Side-chain replacements in a minibinder for a TraE/TraK family protein

The target is a TraE/TraK family type IV conjugative transfer system protein from Enterobacter kobei.

Target sequence: MTQFAASFIYWRLNVTPENIDNNQKMILGFVPSAERDELKKALDIEAERIRKAGISTQFDTKEIRVMDDGSVQYSGVLKSSTTNGVIITPMKDQEKTYRLKLSYENGVINLHSFEELQPVSTTN

Starting binder sequence: MTDEQRAKRLARNVKEETIRGSEHHLEDWEEFLAGLEDDDPGADEARGYIKMFREDIAEDRAVVEELKQ

A model of the two together, with the target as the first chain:
């Protein structure tokens, strides 16, 4: 399960305007075809945002935890930049934690959940 | 949870993540603009990104509300 989780994290969090379409195609392979329409609509909007703003991200994994319920938690640093090919504006790195749950049946991977965990109380 | 409910939850989570990302980019561009002279040619570009992110966030929040229904 952790190898499939690592692959999902890679495709999901290491994006550029040039690779976003292919990355999202890989992500859709983690859900059954009957569930893809809703996810694809959300991913298409994200891809439009990535291309329009010239956003690139890289995730530098610092810690991986397998939880008691079988979910996998990835903690690390999400590095971002915005560029239009002329001016590159550095964006602040963000510490991020993600949790995902996968299952594997009959050669098929099923993504049950993927979510960003929010900091407990840094803003009120 | 049904397959349809799971699909909607996954889609909503992607949209919410997109919004949070846009909010962080907006904050960074606002900070960048605040450090520039008013006549800096980068200021107009920064204002363009700020406007774009604000509009995108508003659009995406409306979509998230539809998915909750």
């Amino acid at each position: 399960m952790t190898q499939f989780a690592a692959s999902f994290i890679y495709w999901r969090l290491n994006v550029t305007p040039e690779n976003i379409d292919n990355n999202q195609k890989m992500i859709l392979g983690f859900v059954p075809s009957a569930e893809r329409d809703e996810l694809k609509k959300a991913l298409d909007i994200e891809a439009e945002r990535i291309r329009k703003a010239g956003i690139s991200t890289q995730f530098d994994t610092k810690e991986i935890r397998v939880m008691d319920d079988g979910s996998v938690q990835y903690s690390g640093v999400l590095k971002s930049s915005t560029t239009n090919g002329v001016i590159i504006t550095p964006m602040k790195d963000q510490e991020k934690t993600y949790r995902l749950k996968l299952s594997y049946e009959n050669g098929v991977i099923n993504l049950h959940s993927f979510e960003e965990l929010q900091p407990v109380s840094t803003t009120n | 949870m049904t397959d349809e409910q799971r699909a909607k939850r996954l889609a909503r989570n992607v949209k919410e993540e997109t919004i949070r990302g846009s909010e962080h980019h907006l904050e960074d561009w606002e900070e960048f603009l605040a450090g520039l002279e008013d006549d800096d040619p980068g200021a107009d570009e920064a204002r363009g990104y700020i406007k774009m992110f604000r509009e995108d966030i508003a659009e995406d929040r409306a979509v998230v509300e539809e998915l909750k229904q």

All structures and binding outcomes here come from a model, and none has been measured.

With the starting binder as the template, what does H25L + E45A do? Binder H25 rests on target M91, while binder E45 grazes target N84.

Prediction: This variant is far less likely to bind, by the model. It cannot be placed reliably on the target, so no contacts show which replacement is responsible.

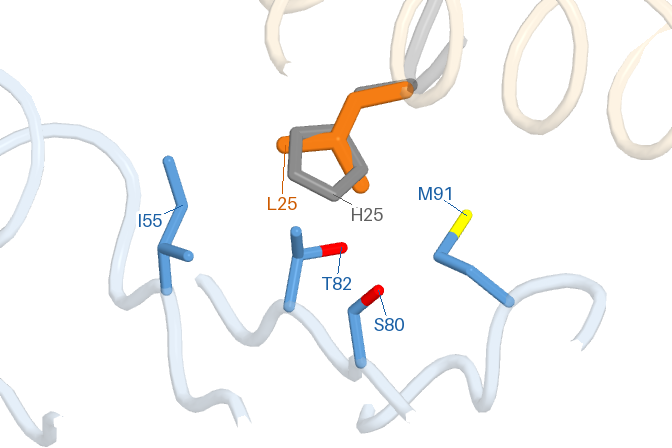
H25L near target I55 and M91, with the old side chain gray, the new one orange and target residues blue. These views use one predicted model apiece and draw its polar contacts as dashes; the discussion ignores those that don't recur across predictions.

Binder W29 also lies against target M91. How does W29Q fare?

Prediction: The replacement is predicted to impair binding. Glutamine hydrogen-bonds to target T89, which probably fails to make up for the broad ring that covered the methionine.

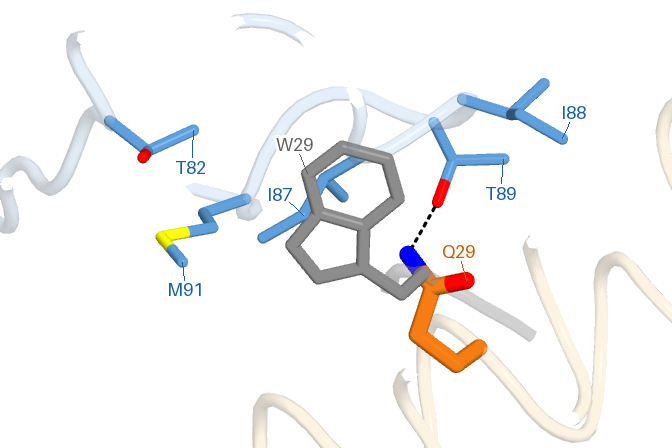
W29Q beside target T89 and M91.

What about R9E + D60E? Binder R9 skims target H112 and S113, and binder D60 forms a salt bridge with target R49.

Prediction: Binding becomes less likely, by the model. E9 has no lasting contact, and both E60 and its binder neighbor E59 are left without a bridge to target R49. Side-chain length may matter here as well as charge.

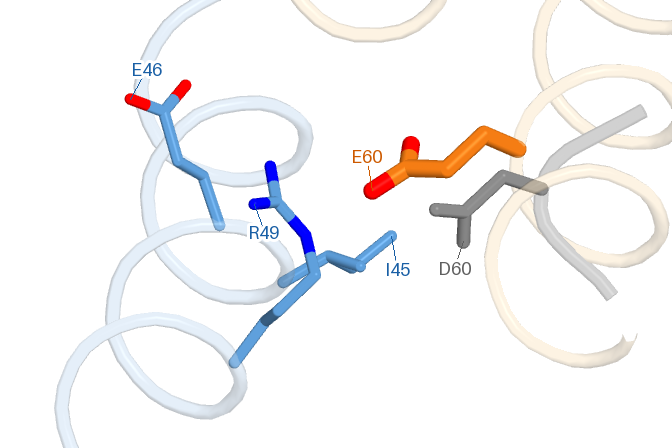
D60E with target I45, E46 and R49.

Binder D3 sits against target E35, another acid. Does D3E matter?

Prediction: Modelled binding is about unchanged. Glutamate touches the same residue and carries the same charge, which presumably explains it.

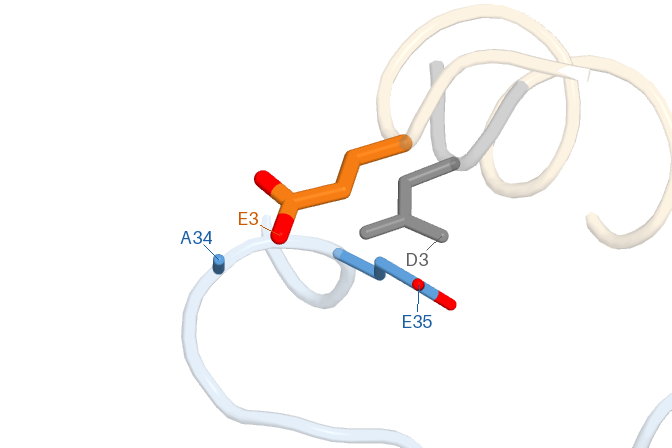
D3E beside target A34 and E35.

What follows from Y49F, which takes the hydroxyl off a binder ring touching target A53 and T82?

Prediction: The variant is more likely to bind, by the model, and becomes the template. F49 lies along target T82, T83 and N84, suggesting that the plain ring settles more easily against this stretch.

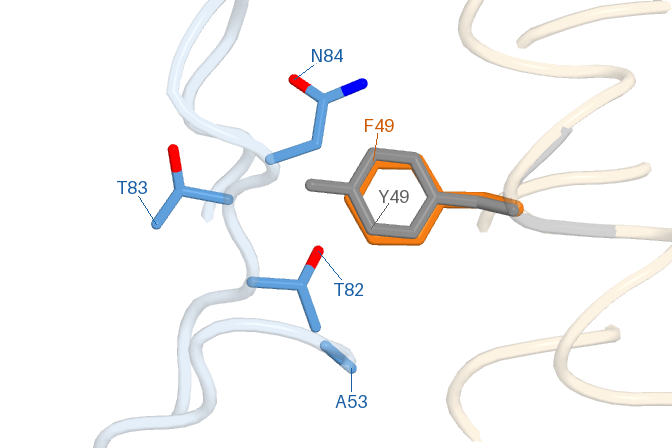
Y49F among target A53, T82, T83 and N84.

Binder E59 and D60 both form salt bridges with target R49. What does E59D + D60N do?

Prediction: The pair is predicted to impair binding severely. Both bridges disappear, probably because D59 is too short and N60 has no charge. Binder D56 also loses its bridge to target K52.

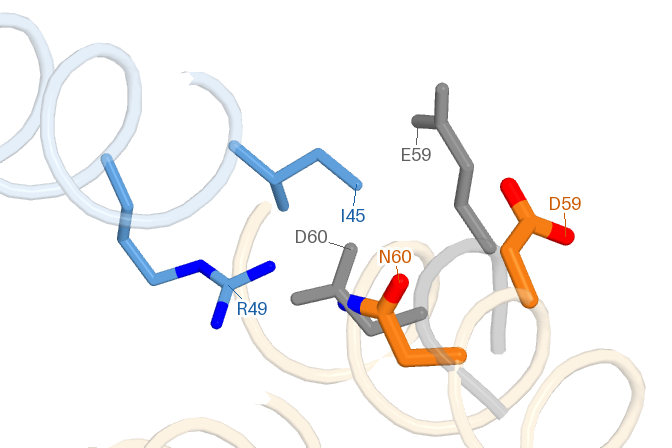
E59D + D60N near target I45 and R49.

How does L10F + H24L fare? Binder L10 touches target L111 and S113; binder H24 touches target Q94 and hydrogen-bonds to the target K92 backbone.

Prediction: By the model, binding is much less likely. F10 reaches further, including to target V31 and L39, while L24 meets target M91 and Q94 but cannot keep the hydrogen bond. That loss is a plausible cause, though not isolated.

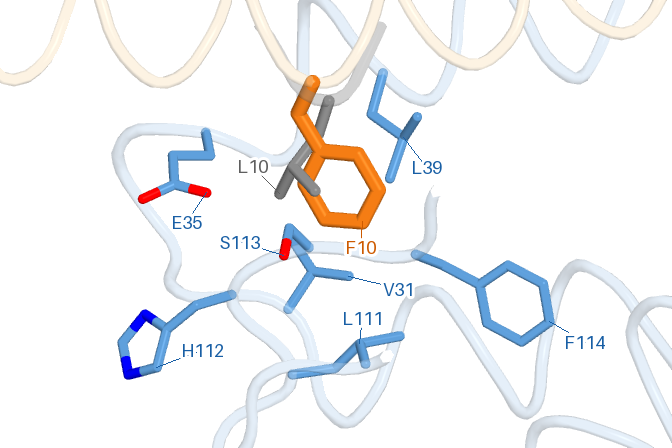
L10F amid target V31, L39, L111 and S113.

What about E17Q + H25F? Binder E17 forms a salt bridge with target R12 and touches target F114; binder H25 now contacts target I55, T82 and M91.

Prediction: Together they are predicted to improve binding, and both enter the template. Q17 hydrogen-bonds to target R12 and the F114 backbone, while F25 nestles against target I55, S80 and M91. An amide can both donate and accept hydrogen bonds, and phenylalanine suits a largely nonpolar patch, so either may contribute.

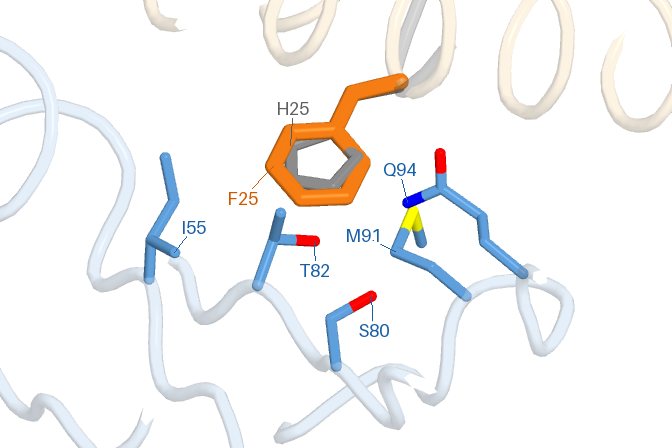
H25F with target I55, S80 and M91.

What happens when F25L puts leucine in place of the ring lying on target I55, S80 and M91?

Prediction: The model makes binding far less likely. Leucine keeps target I55 and M91 but misses S80, and binder W29 loses a hydrogen bond to target T82. The site seems to need a ring's size and shape, beyond hydrophobicity alone.

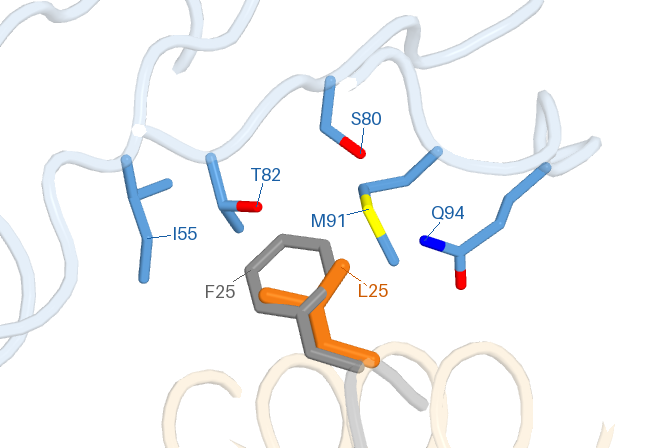
F25L beside target I55, S80, T82 and M91.

Binder V14 touches target A42 and L43, and binder D60 pairs with target R49. What does V14A + D60E do?

Prediction: This combination is predicted to impair binding. Alanine hardly reaches the target, E60 rests on target I45, and binder positions 59 and 60 again lose their salt bridges. Both lost packing and lost charge pairing may count.

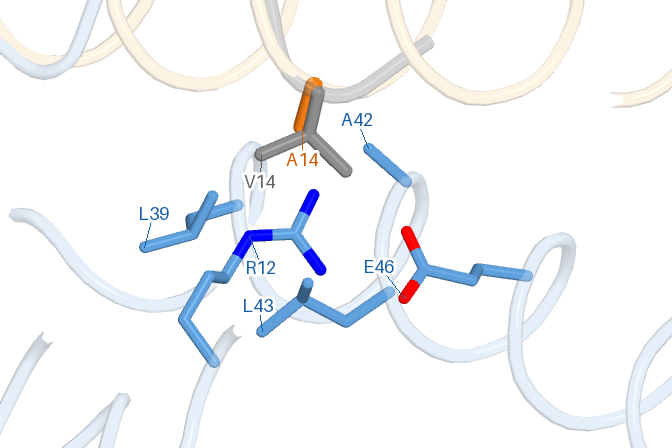
V14A near target L39, A42 and L43.

How does D3E + D60Q fare, with binder D3 near target E35 and binder D60 bridging to target R49?

Prediction: It is less likely to bind, by the model. E3 still faces a like charge, Q60 lies on target I45, and binder E59 loses its bridge too. Since D3E alone changes little, D60Q is the likelier cause.

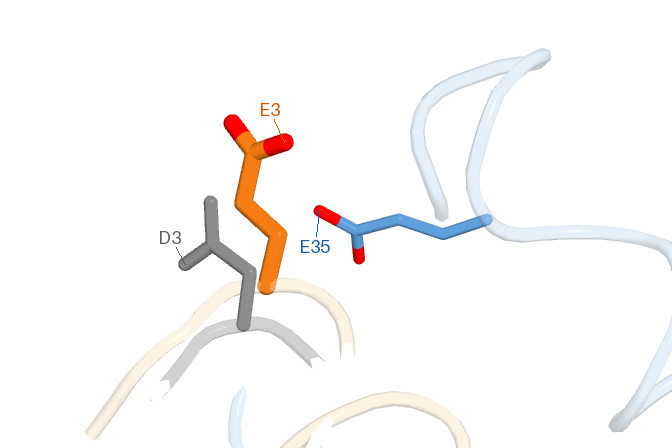
D3E next to target E35.

Binder T18 only brushes target E46 and R49, and binder L67 has no stable partner on the target. What follows from T18E + L67K?

Prediction: The replacements are predicted to impair binding, despite new salt bridges from E18 to target R49 and from K67 to target E38. The contacts give no clear explanation, although E18 also presses against the acidic target E46.

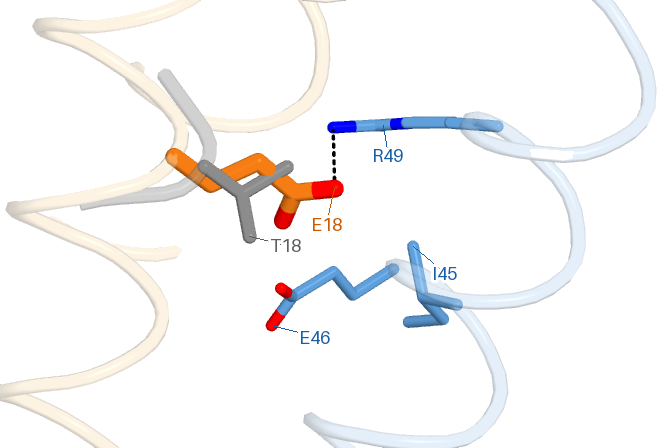
T18E with target I45, E46 and R49.

Binder F53 leans on target A53. What does F53L do?

Prediction: Binding is much less likely, by the model. Leucine makes no persistent target contact, binder W29 loses its bond to target T82, and binder F49 leaves target T83. The ring may support these other aromatic side chains.

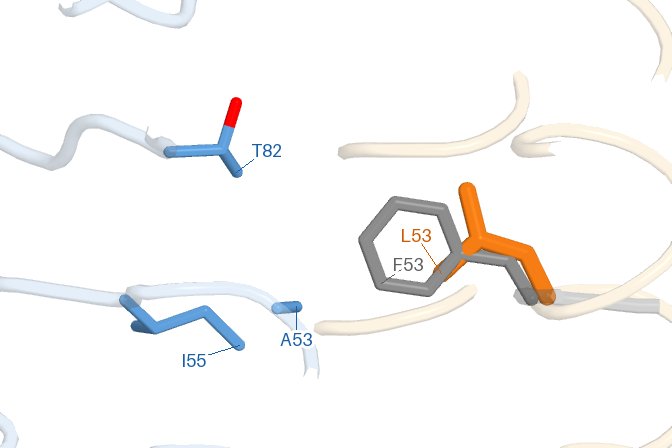
F53L near target A53, I55 and T82.

What about H24Q + E31R? Binder H24 bonds to the target K92 backbone and touches target Q94, while binder E31 pairs with that lysine's charge.

Prediction: The variant is about as likely to bind as the template, by the model, and is not kept. Q24 stays on target Q94 and hydrogen-bonds to target K96, perhaps offsetting lost bonds; R31 merely grazes target K92.

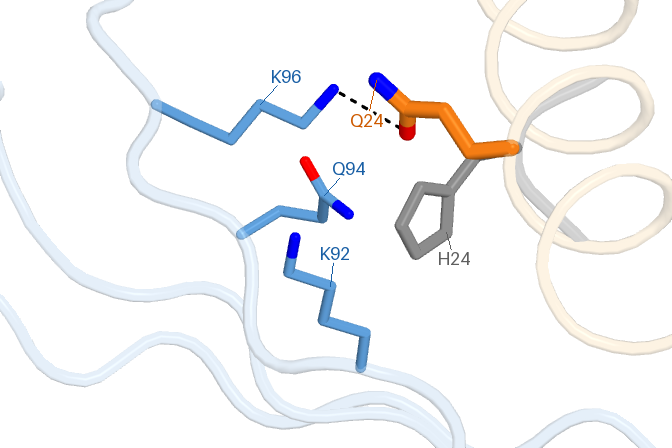
H24Q beside target K92, Q94 and K96.

How does V14I + Q17N fare? Binder V14 contacts target A42 and L43, and binder Q17 bonds to target R12 and the F114 backbone.

Prediction: The pair is predicted to impair binding. I14 shifts to target L39 and F114. N17 bonds to target R12 and E116 but loses the backbone bond, possibly because it is shorter. Either change could be responsible.

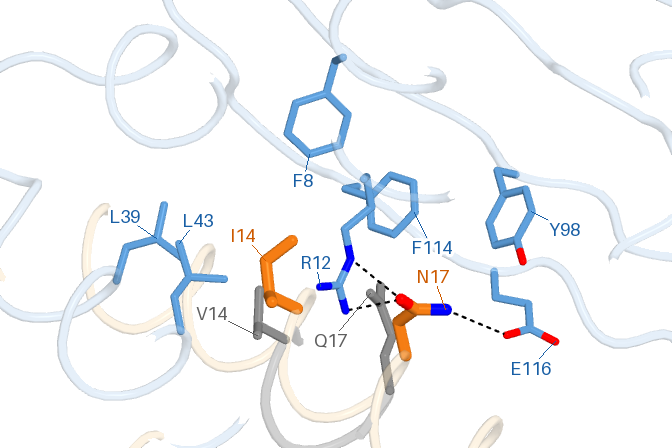
V14I + Q17N among target R12, L39, F114 and E116.

Binder L10 rests on target L111 and S113, and binder D56 bridges to target R49 and K52. What does L10F + D56E do?

Prediction: Modelled binding holds about level, and the template stays. F10 adds target V31, L39 and H112, while E56 keeps touching target R49 but loses both salt bridges. A gain and a loss may cancel.

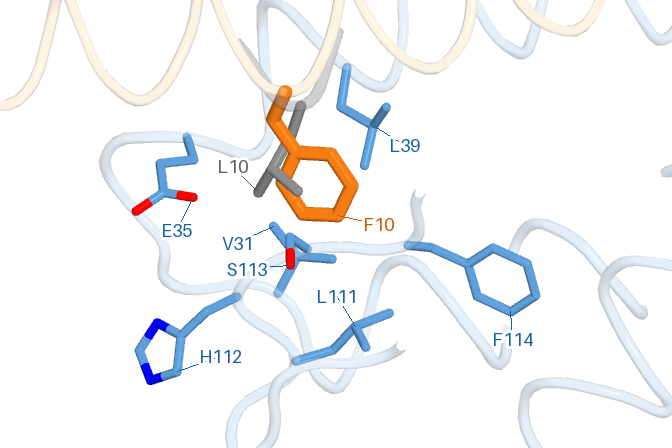
L10F with target V31, L39, L111 and H112.

And L10F + F32R, which changes the same leucine along with binder F32, a residue lacking any regular target contact?

Prediction: This variant is more likely to bind, by the model, and becomes the template. F10 makes the same broader contacts, and R32 hydrogen-bonds to the target P90 backbone. Fuller packing and the added bond may both help, but neither is tested alone.

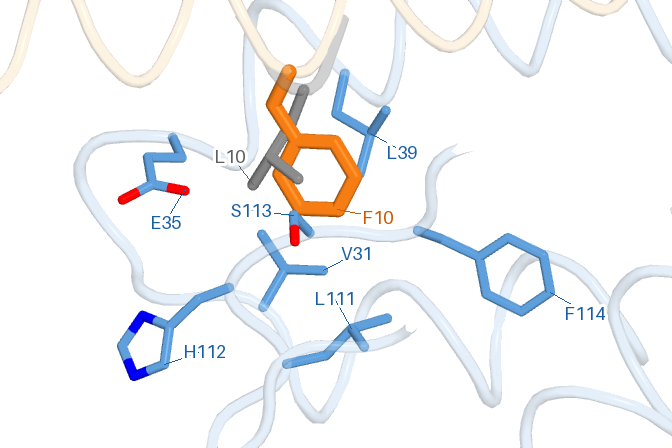
L10F against target V31, L39, H112 and S113.

What follows from Q17V + R32K? Binder Q17 bonds to target R12 and the F114 backbone, and binder R32 to the target P90 backbone.

Prediction: The changes are predicted to impair binding greatly. V17 touches target Y98, F114 and E115, and K32 touches target T89. Packing apparently cannot replace the hydrogen bonds lost at the two positions.

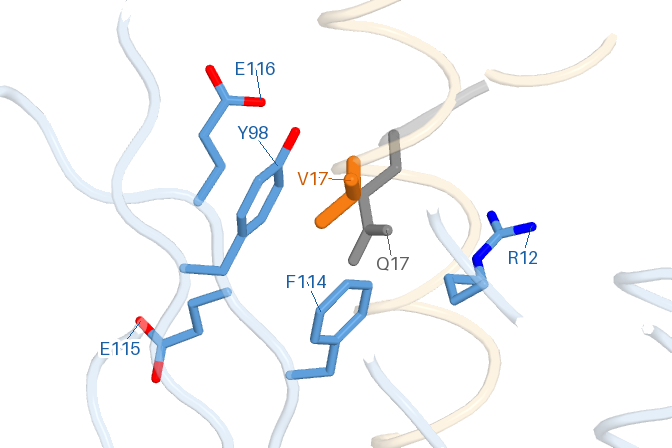
Q17V near target R12, Y98, F114 and E115.

Binder F10 lies among target V31, L39, L111, H112 and S113. What does F10R do?

Prediction: The model shows little change in binding, so F10 stays. Arginine retains much of the packing, forms a salt bridge with target E35 and bonds to the backbone of target L111 and H112, which may compensate for the ring.

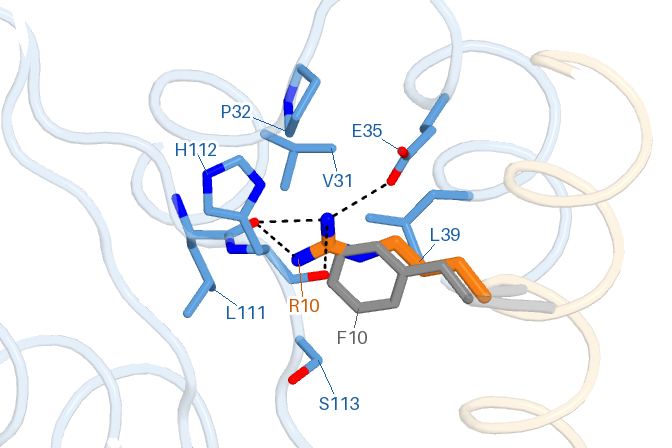
F10R amid target E35, L39, L111 and H112.

The best design carries L10F + E17Q + H25F + F32R + Y49F. By the model, it is far more likely to bind than the starting binder, and its interface is predicted with confidence.

Final binder sequence: MTDEQRAKRFARNVKEQTIRGSEHFLEDWEERLAGLEDDDPGADEARGFIKMFREDIAEDRAVVEELKQ

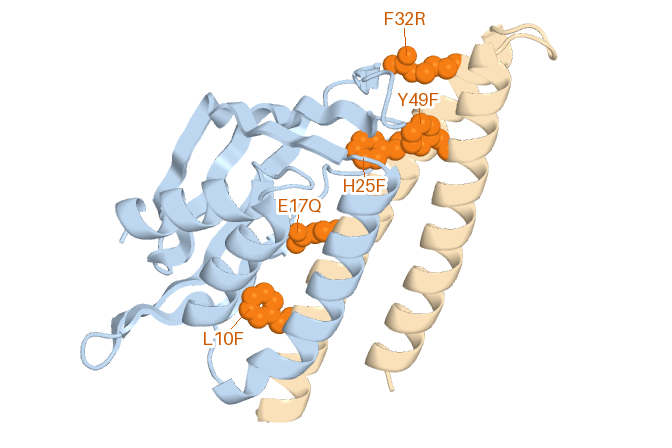
The final complex, with the target pale blue, the binder pale orange and side chains that differ from the start as orange spheres.

The predictions favor aromatic side chains at binder positions 25, 29, 49 and 53, facing the target surface around A53, I55, T82 and M91: tryptophan at 29 and phenylalanine at the others. They also favor keeping binder D56, E59 and D60 around target R49. On evidence from paired replacements, binder Q17 and R32 suit the target backbone at F114 and P90, valine suits binder position 14, and position 24 appears to prefer a hydrogen-bonding side chain. Binder position 10 accepts phenylalanine or arginine.

The predictions argue against leucine at binder positions 25 and 53, glutamine at 29, shorter side chains at 17, and changes to the length or charge of D60. They also caution that extra salt bridges alone need not make binding more likely.